# Shaping a minibinder against a bacterial exonuclease domain

An arginine, long and positively charged, stands on a helix at this binding site, near a loop bearing proline, leucine and phenylalanine. The target is 3'-5' exonuclease domain-containing protein 2 from Melaminivora suipulveris, possibly just one domain of it, and the binder has 64 residues, with two helices facing the site. All structures and binding effects here are computed rather than measured, so they could be mistaken.

Target: MPRRLPPTKEQSALLPPFPTLAPARIHVPATPEEFAAARAALLAAPVLGFDTESRPLFTVGAHDAGPALVQLATPQDAWLLQLHRPEALQLAREVLAQERILKVGFGLDNDRRSLPERLGTLPANVQDLDRVFARHGFGRNVGLRAAVALVLGQCLSKSKRLSTSNWSARTLSPGQIRYAANDAHGPAALYPALSAWEAAQPPVPAPRRQRGTDNPAADGHIST

Starting binder: MMTKEELLKELYELLIKYKDILEEFIKELDDLPEEEKKSMMETIEMYIKLISETIKAIEEVEKR

Predicted complex (target, then binder):
């Protein structure tokens, strides 16, 4: 069988809409109290959906100065950290560096390159969920829209206008807030269902390989 | 190593990209909710600046 094909945009559009977070559940911290509340919630989470937004580069070969916005989400809430605020930059740095917090997202290659320079530290414990779908016979860049369709049976819509909008704006519009939150909330909402989805997938023919040794003494007593 | 001709080709492709993005914003202008219009205008100003800087870069490469 050739490579499995993810749902097209047109096929995704036939599915029920992916439920978005209510505006009250999307936080854009700006005051010390708001940052303290965001910090408490984010540091308590074991898994966070993660994405960033950047502005277009001026010219060919221009240095990528890193993102203007970091989005972090649980299945219930999202936080938009505008990096022009020193408090937001510090919070993003602290949360992304936590090895005990798993960050999940899609298409994270550019973020892995540009984000350490912007933050002054390496993000830890980051998983690009595109790799999960590659394990099951899909192409390398399935993306958030197709993943939500495959795992949740839902349509996550993305706006081209908002994706290319000015993410360095001092005040984000309501549309920008919903768009940015959705890009982190999607991975956060999808991740709890991912293990069961993987278990239900048909086997993909594997290349032949030599079996390693078994050690049943330490691990042989697993009960089901 | 990028030649003058290769650099100009990439700059023209970038200019076309920014023009196409700006055209899409203009097409949506009348349909936007009022609370989005300020953000749209700021985005339009950003792309006008990007186009202007791209044109300046093309002129500089064409000289030498």
């Amino acid at each position: 069988m050739p490579r499995r094909l993810p749902p097209t945009k047109e096929q995704s559009a036939l599915l029920p809409p992916f439920p978005t977070l209510a505006p009250a559940r999307i936080h854009v911290p700006a005051t010390p109290e708001e940052f303290a509340a965001a910090r408490a919630a984010l540091l308590a989470a074991p898994v966070l959906g993660f994405d960033t937004e950047s502005r277009p580069l001026f010219t060919v070969g221009a240095h990528d100065a890193g993102p203007a916005l970091v989005q972090l989400a649980t299945p219930q809430d999202a936080w938009l950290l505008q990096l022009h605020r020193p408090e937001a930059l510090q919070l993003a740095r602290e949360v992304l560096a936590q090895e005990r917090i798993l960050k999940v997202g899609f298409g994270l290659d550019n973020d892995r390159r540009s984000l350490p320079e912007r933050l002054g530290t390496l993000p830890a414990n980051v998983q690009d969920l595109d790799r999960v779908f590659a394990r099951h016979g899909f192409g390398r860049n399935v993306g958030l829209r197709a993943a939500v369709a495959l795992v949740l049976g839902q349509c996550l819509s993305k706006s081209k206008r908002l994706s290319t909008s000015n993410w360095s704006a001092r005040t984000l519009s309501p549309g920008q807030i919903r768009y940015a939150a959705n890009d982190a909330h999607g991975p956060a909402a999808l991740y709890p269902a991912l293990s069961a989805w993987e278990a239900a997938q048909p086997p993909v023919p594997a290349p032949r390989r030599q079996r390693g040794t078994d050690n049943p003494a330490a691990d042989g007593h697993i009960s089901t | 190593m990028m030649t003058k001709e290769e650099l100009l080709k990439e700059l023209y492709e970038l200019l076309i990209k920014y023009k196409d993005i700006l055209e899409e914003f203009i097409k949506e202008l009348d349909d936007l909710p009022e609370e989005e219009k300020k953000s749209m205008m700021e985005t339009i100003e950003m792309y006008i600046k990007l186009i202007s800087e791209t044109i300046k870069a093309i002129e500089e490469v064409e000289k030498r």

Each mutant is compared with the working design, the best found up to that point. Substitutions always refer to the binder.

## The two helices and their target loops

What does L14S do on helix 1, where Leu14 rests against target Thr59? Predicted affinity is essentially unchanged, and the working design keeps leucine. The small, polar serine finds no lasting partner, which suggests that this contact contributes little.

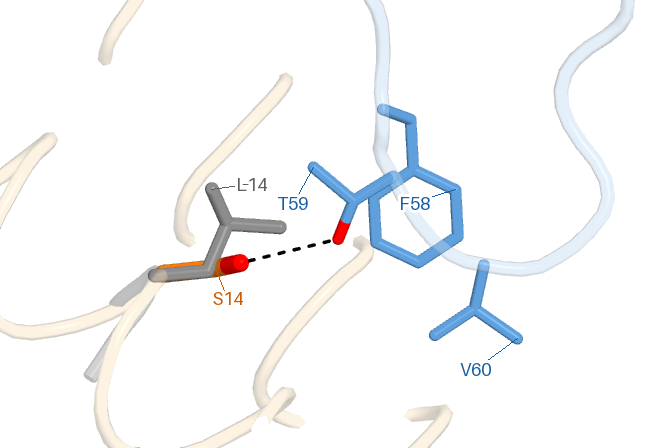
L14S near target Phe58, Thr59 and Val60, with the old side chain gray, the new one orange and target residues blue. Only one of the repeated predictions is pictured each time, with dashes for its possible hydrogen bonds; the text follows the consensus of the predictions, so the two can differ.

How does E36V fare on helix 2, where Glu36 hydrogen-bonds to target Ser173 and the backbone of Gly175? Predicted affinity falls sharply. The mutant cannot be placed on the target with confidence. Valine is short and cannot accept hydrogen bonds, so the loss of a polar anchor is the likely cause.

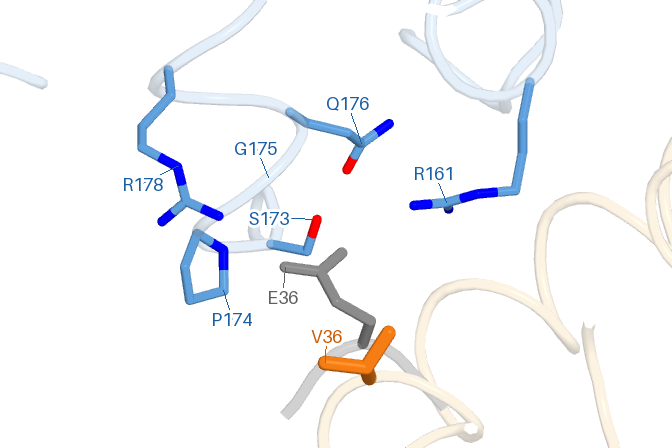
E36V overlaid on the earlier design's pose, with target Arg161, Ser173, Pro174, Gly175, Gln176 and Arg178.

What follows from Y18F, which removes the hydroxyl that helix 1's Tyr18 bonds to the backbone of target Leu57? The predicted effect is neutral, so tyrosine stays. Phe18 lies against target Pro56, and this nonpolar contact may offset the missing bond.

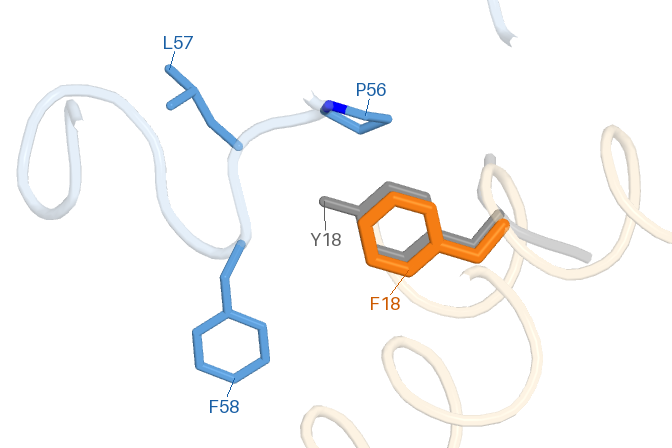
Y18F beside target Pro56, Leu57 and Phe58.

## The middle of helix 2

What happens with M46G, given that Met46 lies against target Pro56 and Asn166? The modelled interface deteriorates severely. No reliable binding arrangement emerges. Glycine probably leaves a gap between the two target loops, and its flexibility may also loosen the helix.

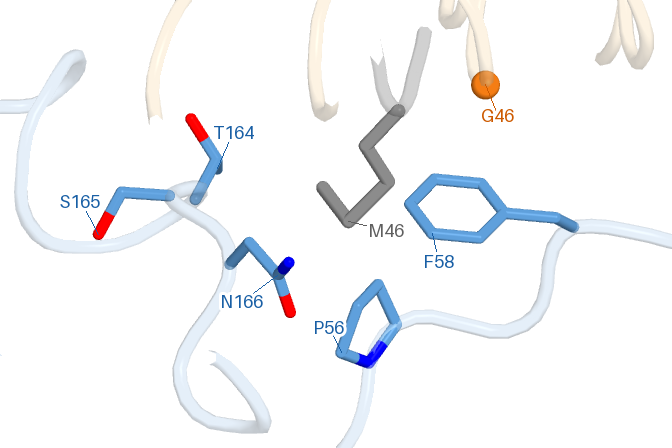
M46G with target Pro56, Phe58, Thr164, Ser165 and Asn166.

How does T43S affect a position where Thr43 touches target Ser165 and hydrogen-bonds to the backbone of Asn166? The modelled interaction gets stronger, and Ser43 enters the working design. Serine keeps the same contacts, so they do not explain the gain. Perhaps the hydroxyl settles more easily without threonine's methyl group.

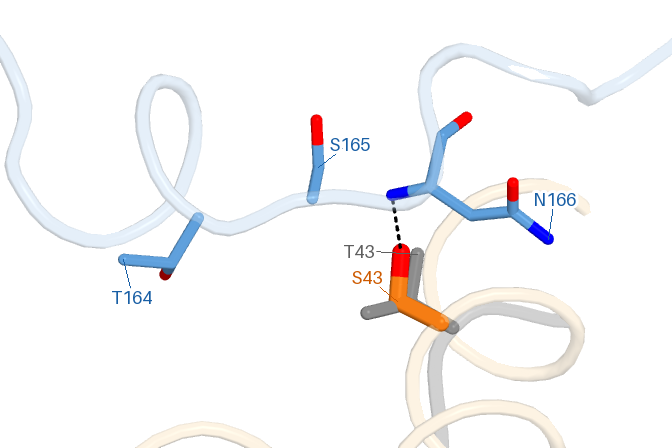
T43S next to target Thr164, Ser165 and Asn166.

What does M46Q bring in place of methionine's packing against target Pro56 and Asn166? It is predicted to diminish binding greatly. Gln46 touches and hydrogen-bonds to Asn166 but leaves Pro56. Together with the glycine mutant, this suggests that the position needs nonpolar bulk reaching the proline, and that a hydrogen bond is a poor replacement.

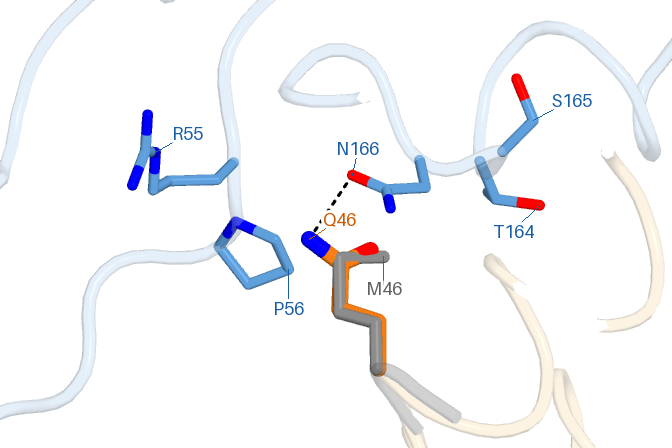
M46Q among target Arg55, Pro56, Thr164, Ser165 and Asn166.

And E42Y, where Glu42 only grazes target Asn166 and Ala169? The predicted effect is negative, so glutamate remains. Tyr42 merely brushes Asn166. Such faint contacts leave the reason unclear, though trading a charge for an exposed ring may be unfavorable.

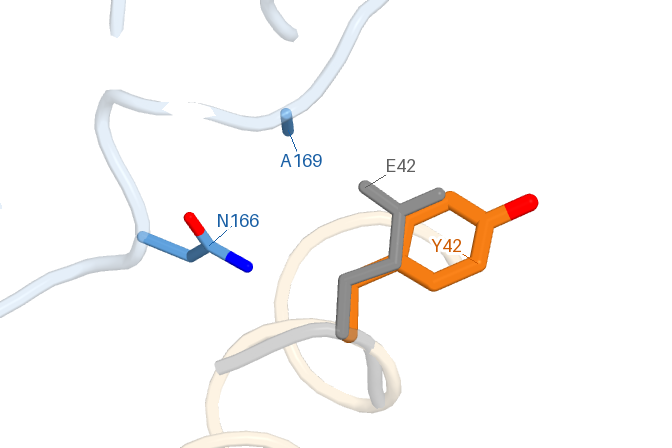
E42Y near target Asn166 and Ala169.

## The face of helix 1

What comes of F25K, where Phe25 leans on target Arg161 and Thr164? The modelled interface holds about level, and the substitution is not adopted. Lys25 hydrogen-bonds to the Arg161 backbone and to Thr164, which it also rests against. Binder Tyr18 gains contact with Pro56, and Glu36 forms a salt bridge with Arg161. However, binder Glu28 loses its salt bridge to that arginine and Ser43 its bond to Asn166, so gains and losses may cancel.

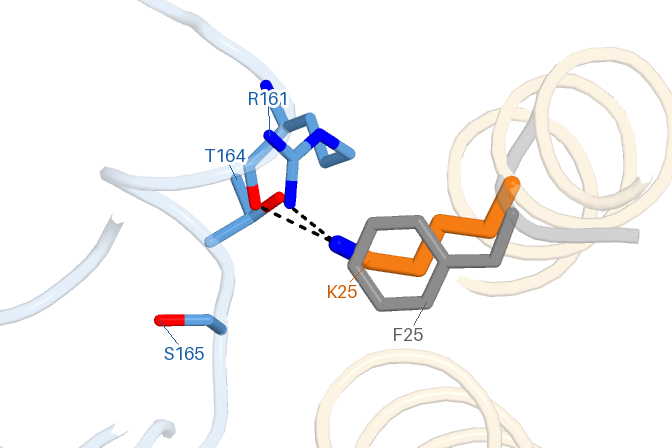
F25K with target Arg161, Thr164 and Ser165.

What about L11I, where Leu11 hardly reaches target Thr59? Predicted affinity stays much the same, and leucine is retained. Ile11 has no persistent target contact, while binder Leu14 picks up Phe58. Reshaping so peripheral a side chain seems to matter little.

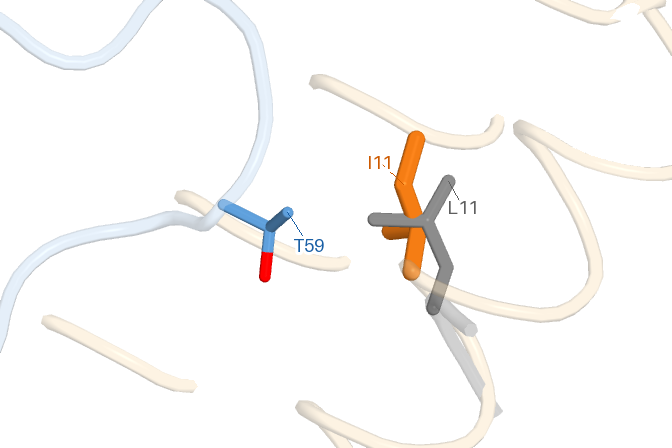
L11I near target Thr59.

## Around target Arg161 and Thr164

How does M40Q play out on helix 2, where Met40 lies along target Arg161? Predicted affinity rises, and Gln40 joins Ser43 in the working design. Glutamine preserves the packing and adds a hydrogen bond to the arginine. Binder Leu14 also gains contact with Phe58, Tyr18 with Pro56, and Phe25 with Ser165. An amide of about methionine's length probably suits a partner with both a hydrocarbon stem and a hydrogen-donating tip.

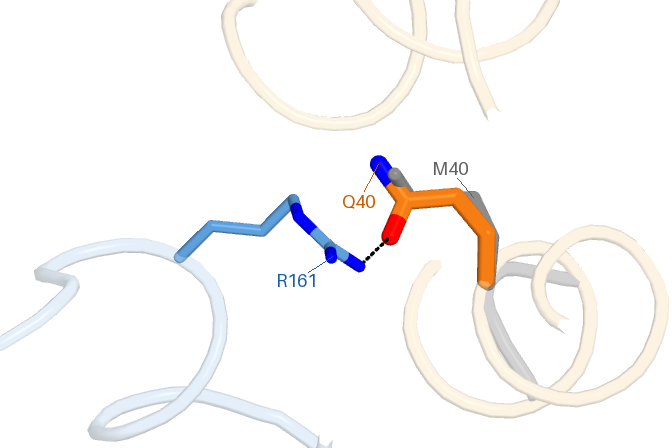
M40Q beside target Arg161.

What does L32F do in the loop between the binder's helices, where Leu32 also touches target Arg161? The modelled interaction gets weaker, so leucine stays. Phe32 meets the same arginine and gains no new partner. The rigid ring may fit less comfortably in this space.

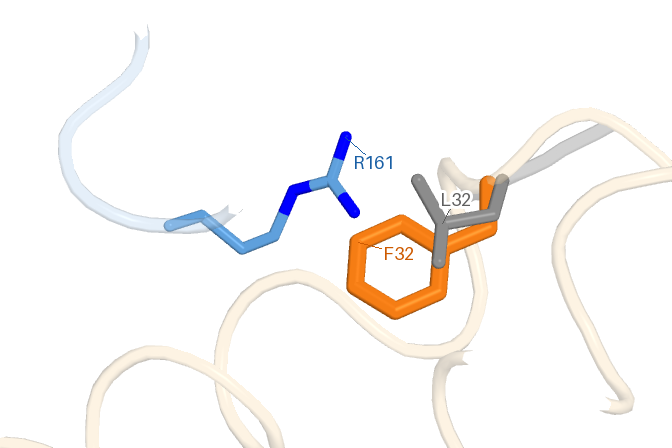
L32F beside target Arg161.

What results from Y47Q on helix 2, where Tyr47 sits against target Pro56 and hydrogen-bonds to the Thr164 backbone? The modelled interface deteriorates, and tyrosine is kept. Gln47 only skims Thr164. Binder Met46 and Lys49 gain contact with Phe58, and Ala57 with Val60, but Leu7, Leu14 and Tyr18 lose Val60, Phe58 and Pro56 respectively. Tyrosine's span between the two target segments probably helps seat both helices.

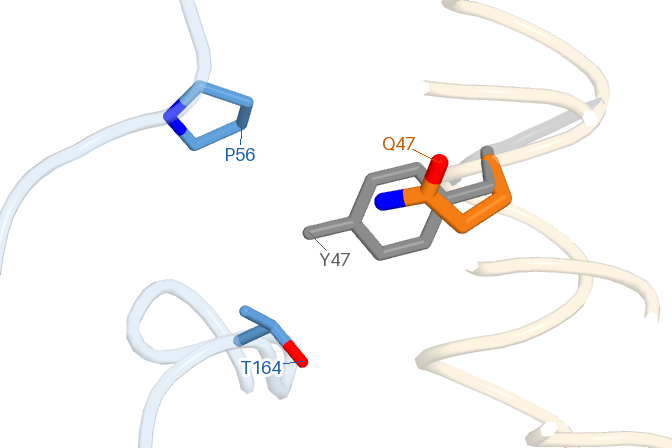
Y47Q with target Pro56 and Thr164.

How does F25K behave with Gln40 present, now that Phe25 touches target Arg161, Thr164 and Ser165? It is predicted to boost binding, and Lys25 is carried forward. Lysine again packs against Thr164 and hydrogen-bonds to it and to the Arg161 backbone, while binder Glu36 gains its salt bridge. This time no contacts elsewhere are lost. The two backgrounds differ only by M40Q, so Gln40 may steady the polar network that lysine joins.

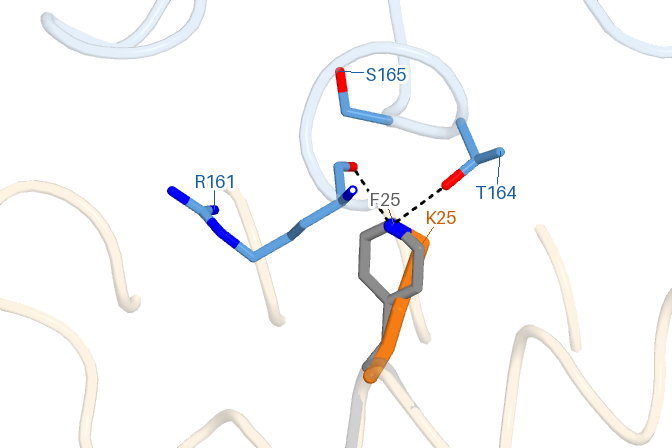
F25K among target Arg161, Thr164 and Ser165.

## The Pro56 loop and the binder's connecting loop

What does Y18F do in this background, with Tyr18 touching target Pro56 and Leu57 and bonding to the latter's backbone? The predicted effect is again neutral, and Tyr18 remains. Phe18 keeps only the Pro56 contact, so the hydroxyl appears dispensable.

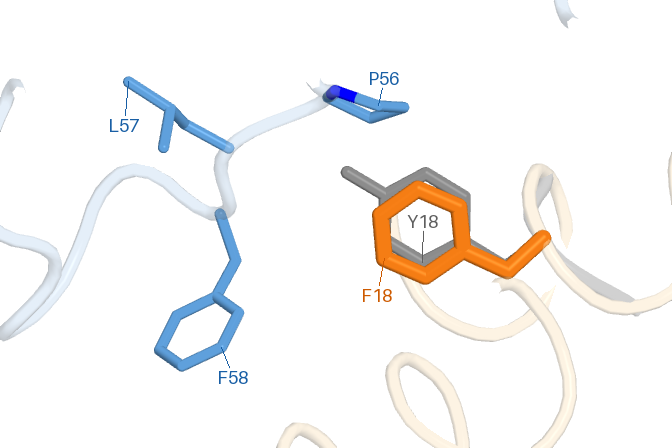
Y18F with target Pro56, Leu57 and Phe58.

How about A57N, toward the end of helix 2, where Ala57 scarcely contacts target Thr59? The modelled interaction is about as strong as before, so alanine stays. Asn57 hydrogen-bonds to the backbone of target Phe58. At this edge, the bond may only repay the cost of displacing water.

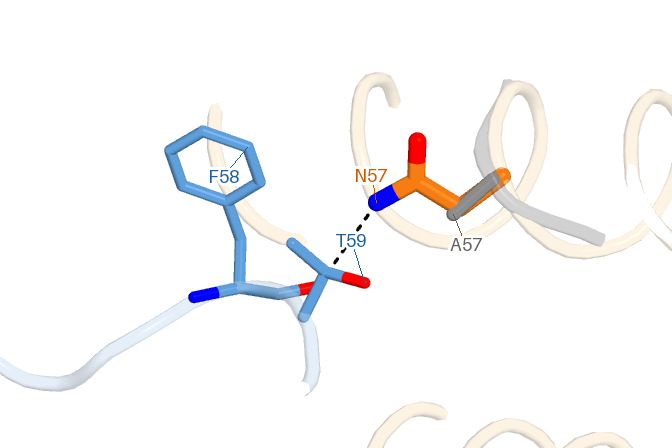
A57N near target Phe58 and Thr59.

What happens with L32W, where Leu32 rests on target Arg161? Predicted affinity falls steeply, and the substitution is dropped. Trp32 touches Arg161 and Leu162, binder Leu11 reaches Val60, and Glu28 forms a salt bridge with Arg161. Yet Glu36 loses its salt bridge, and Gln40 loses both its bond and its packing with the arginine. Since tryptophan costs more than phenylalanine, growing bulk probably crowds this region.

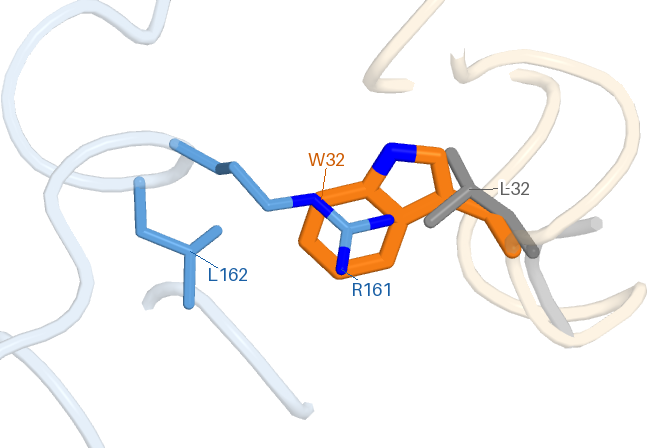
L32W beside target Arg161 and Leu162.

## What the target asks of a binder

The best design overall carries F25K/M40Q/T43S. Its modelled interface is much improved over the start and is predicted with confidence.

Final binder: MMTKEELLKELYELLIKYKDILEEKIKELDDLPEEEKKSQMESIEMYIKLISETIKAIEEVEKR

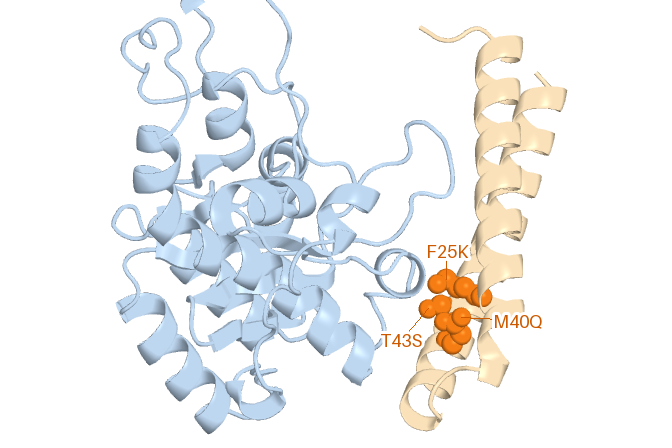
The whole final complex, with the target pale blue, the binder pale orange and the side chains that differ from the start as orange spheres.

Around target Arg161, the predictions favor long polar side chains: Glu36, which also reaches Ser173 and Gly175, Gln40, and Lys25 once Gln40 is in place. Beside them, binder position 32 does better with leucine than with an aromatic ring.

At target Pro56, they favor the nonpolar reach of Met46 and the ring of Tyr47, whose hydroxyl can reach the Thr164 backbone. Nearby, the small hydroxyl side chain of Ser43 suits the Asn166 backbone. Binder positions 11, 14, 18 and 57 tolerate the substitutions tried without a predicted gain.

The predictions argue against valine at binder position 36, tyrosine at 42, glycine or glutamine at 46, and glutamine at 47. An added hydrogen bond appears most useful when the packing around it survives.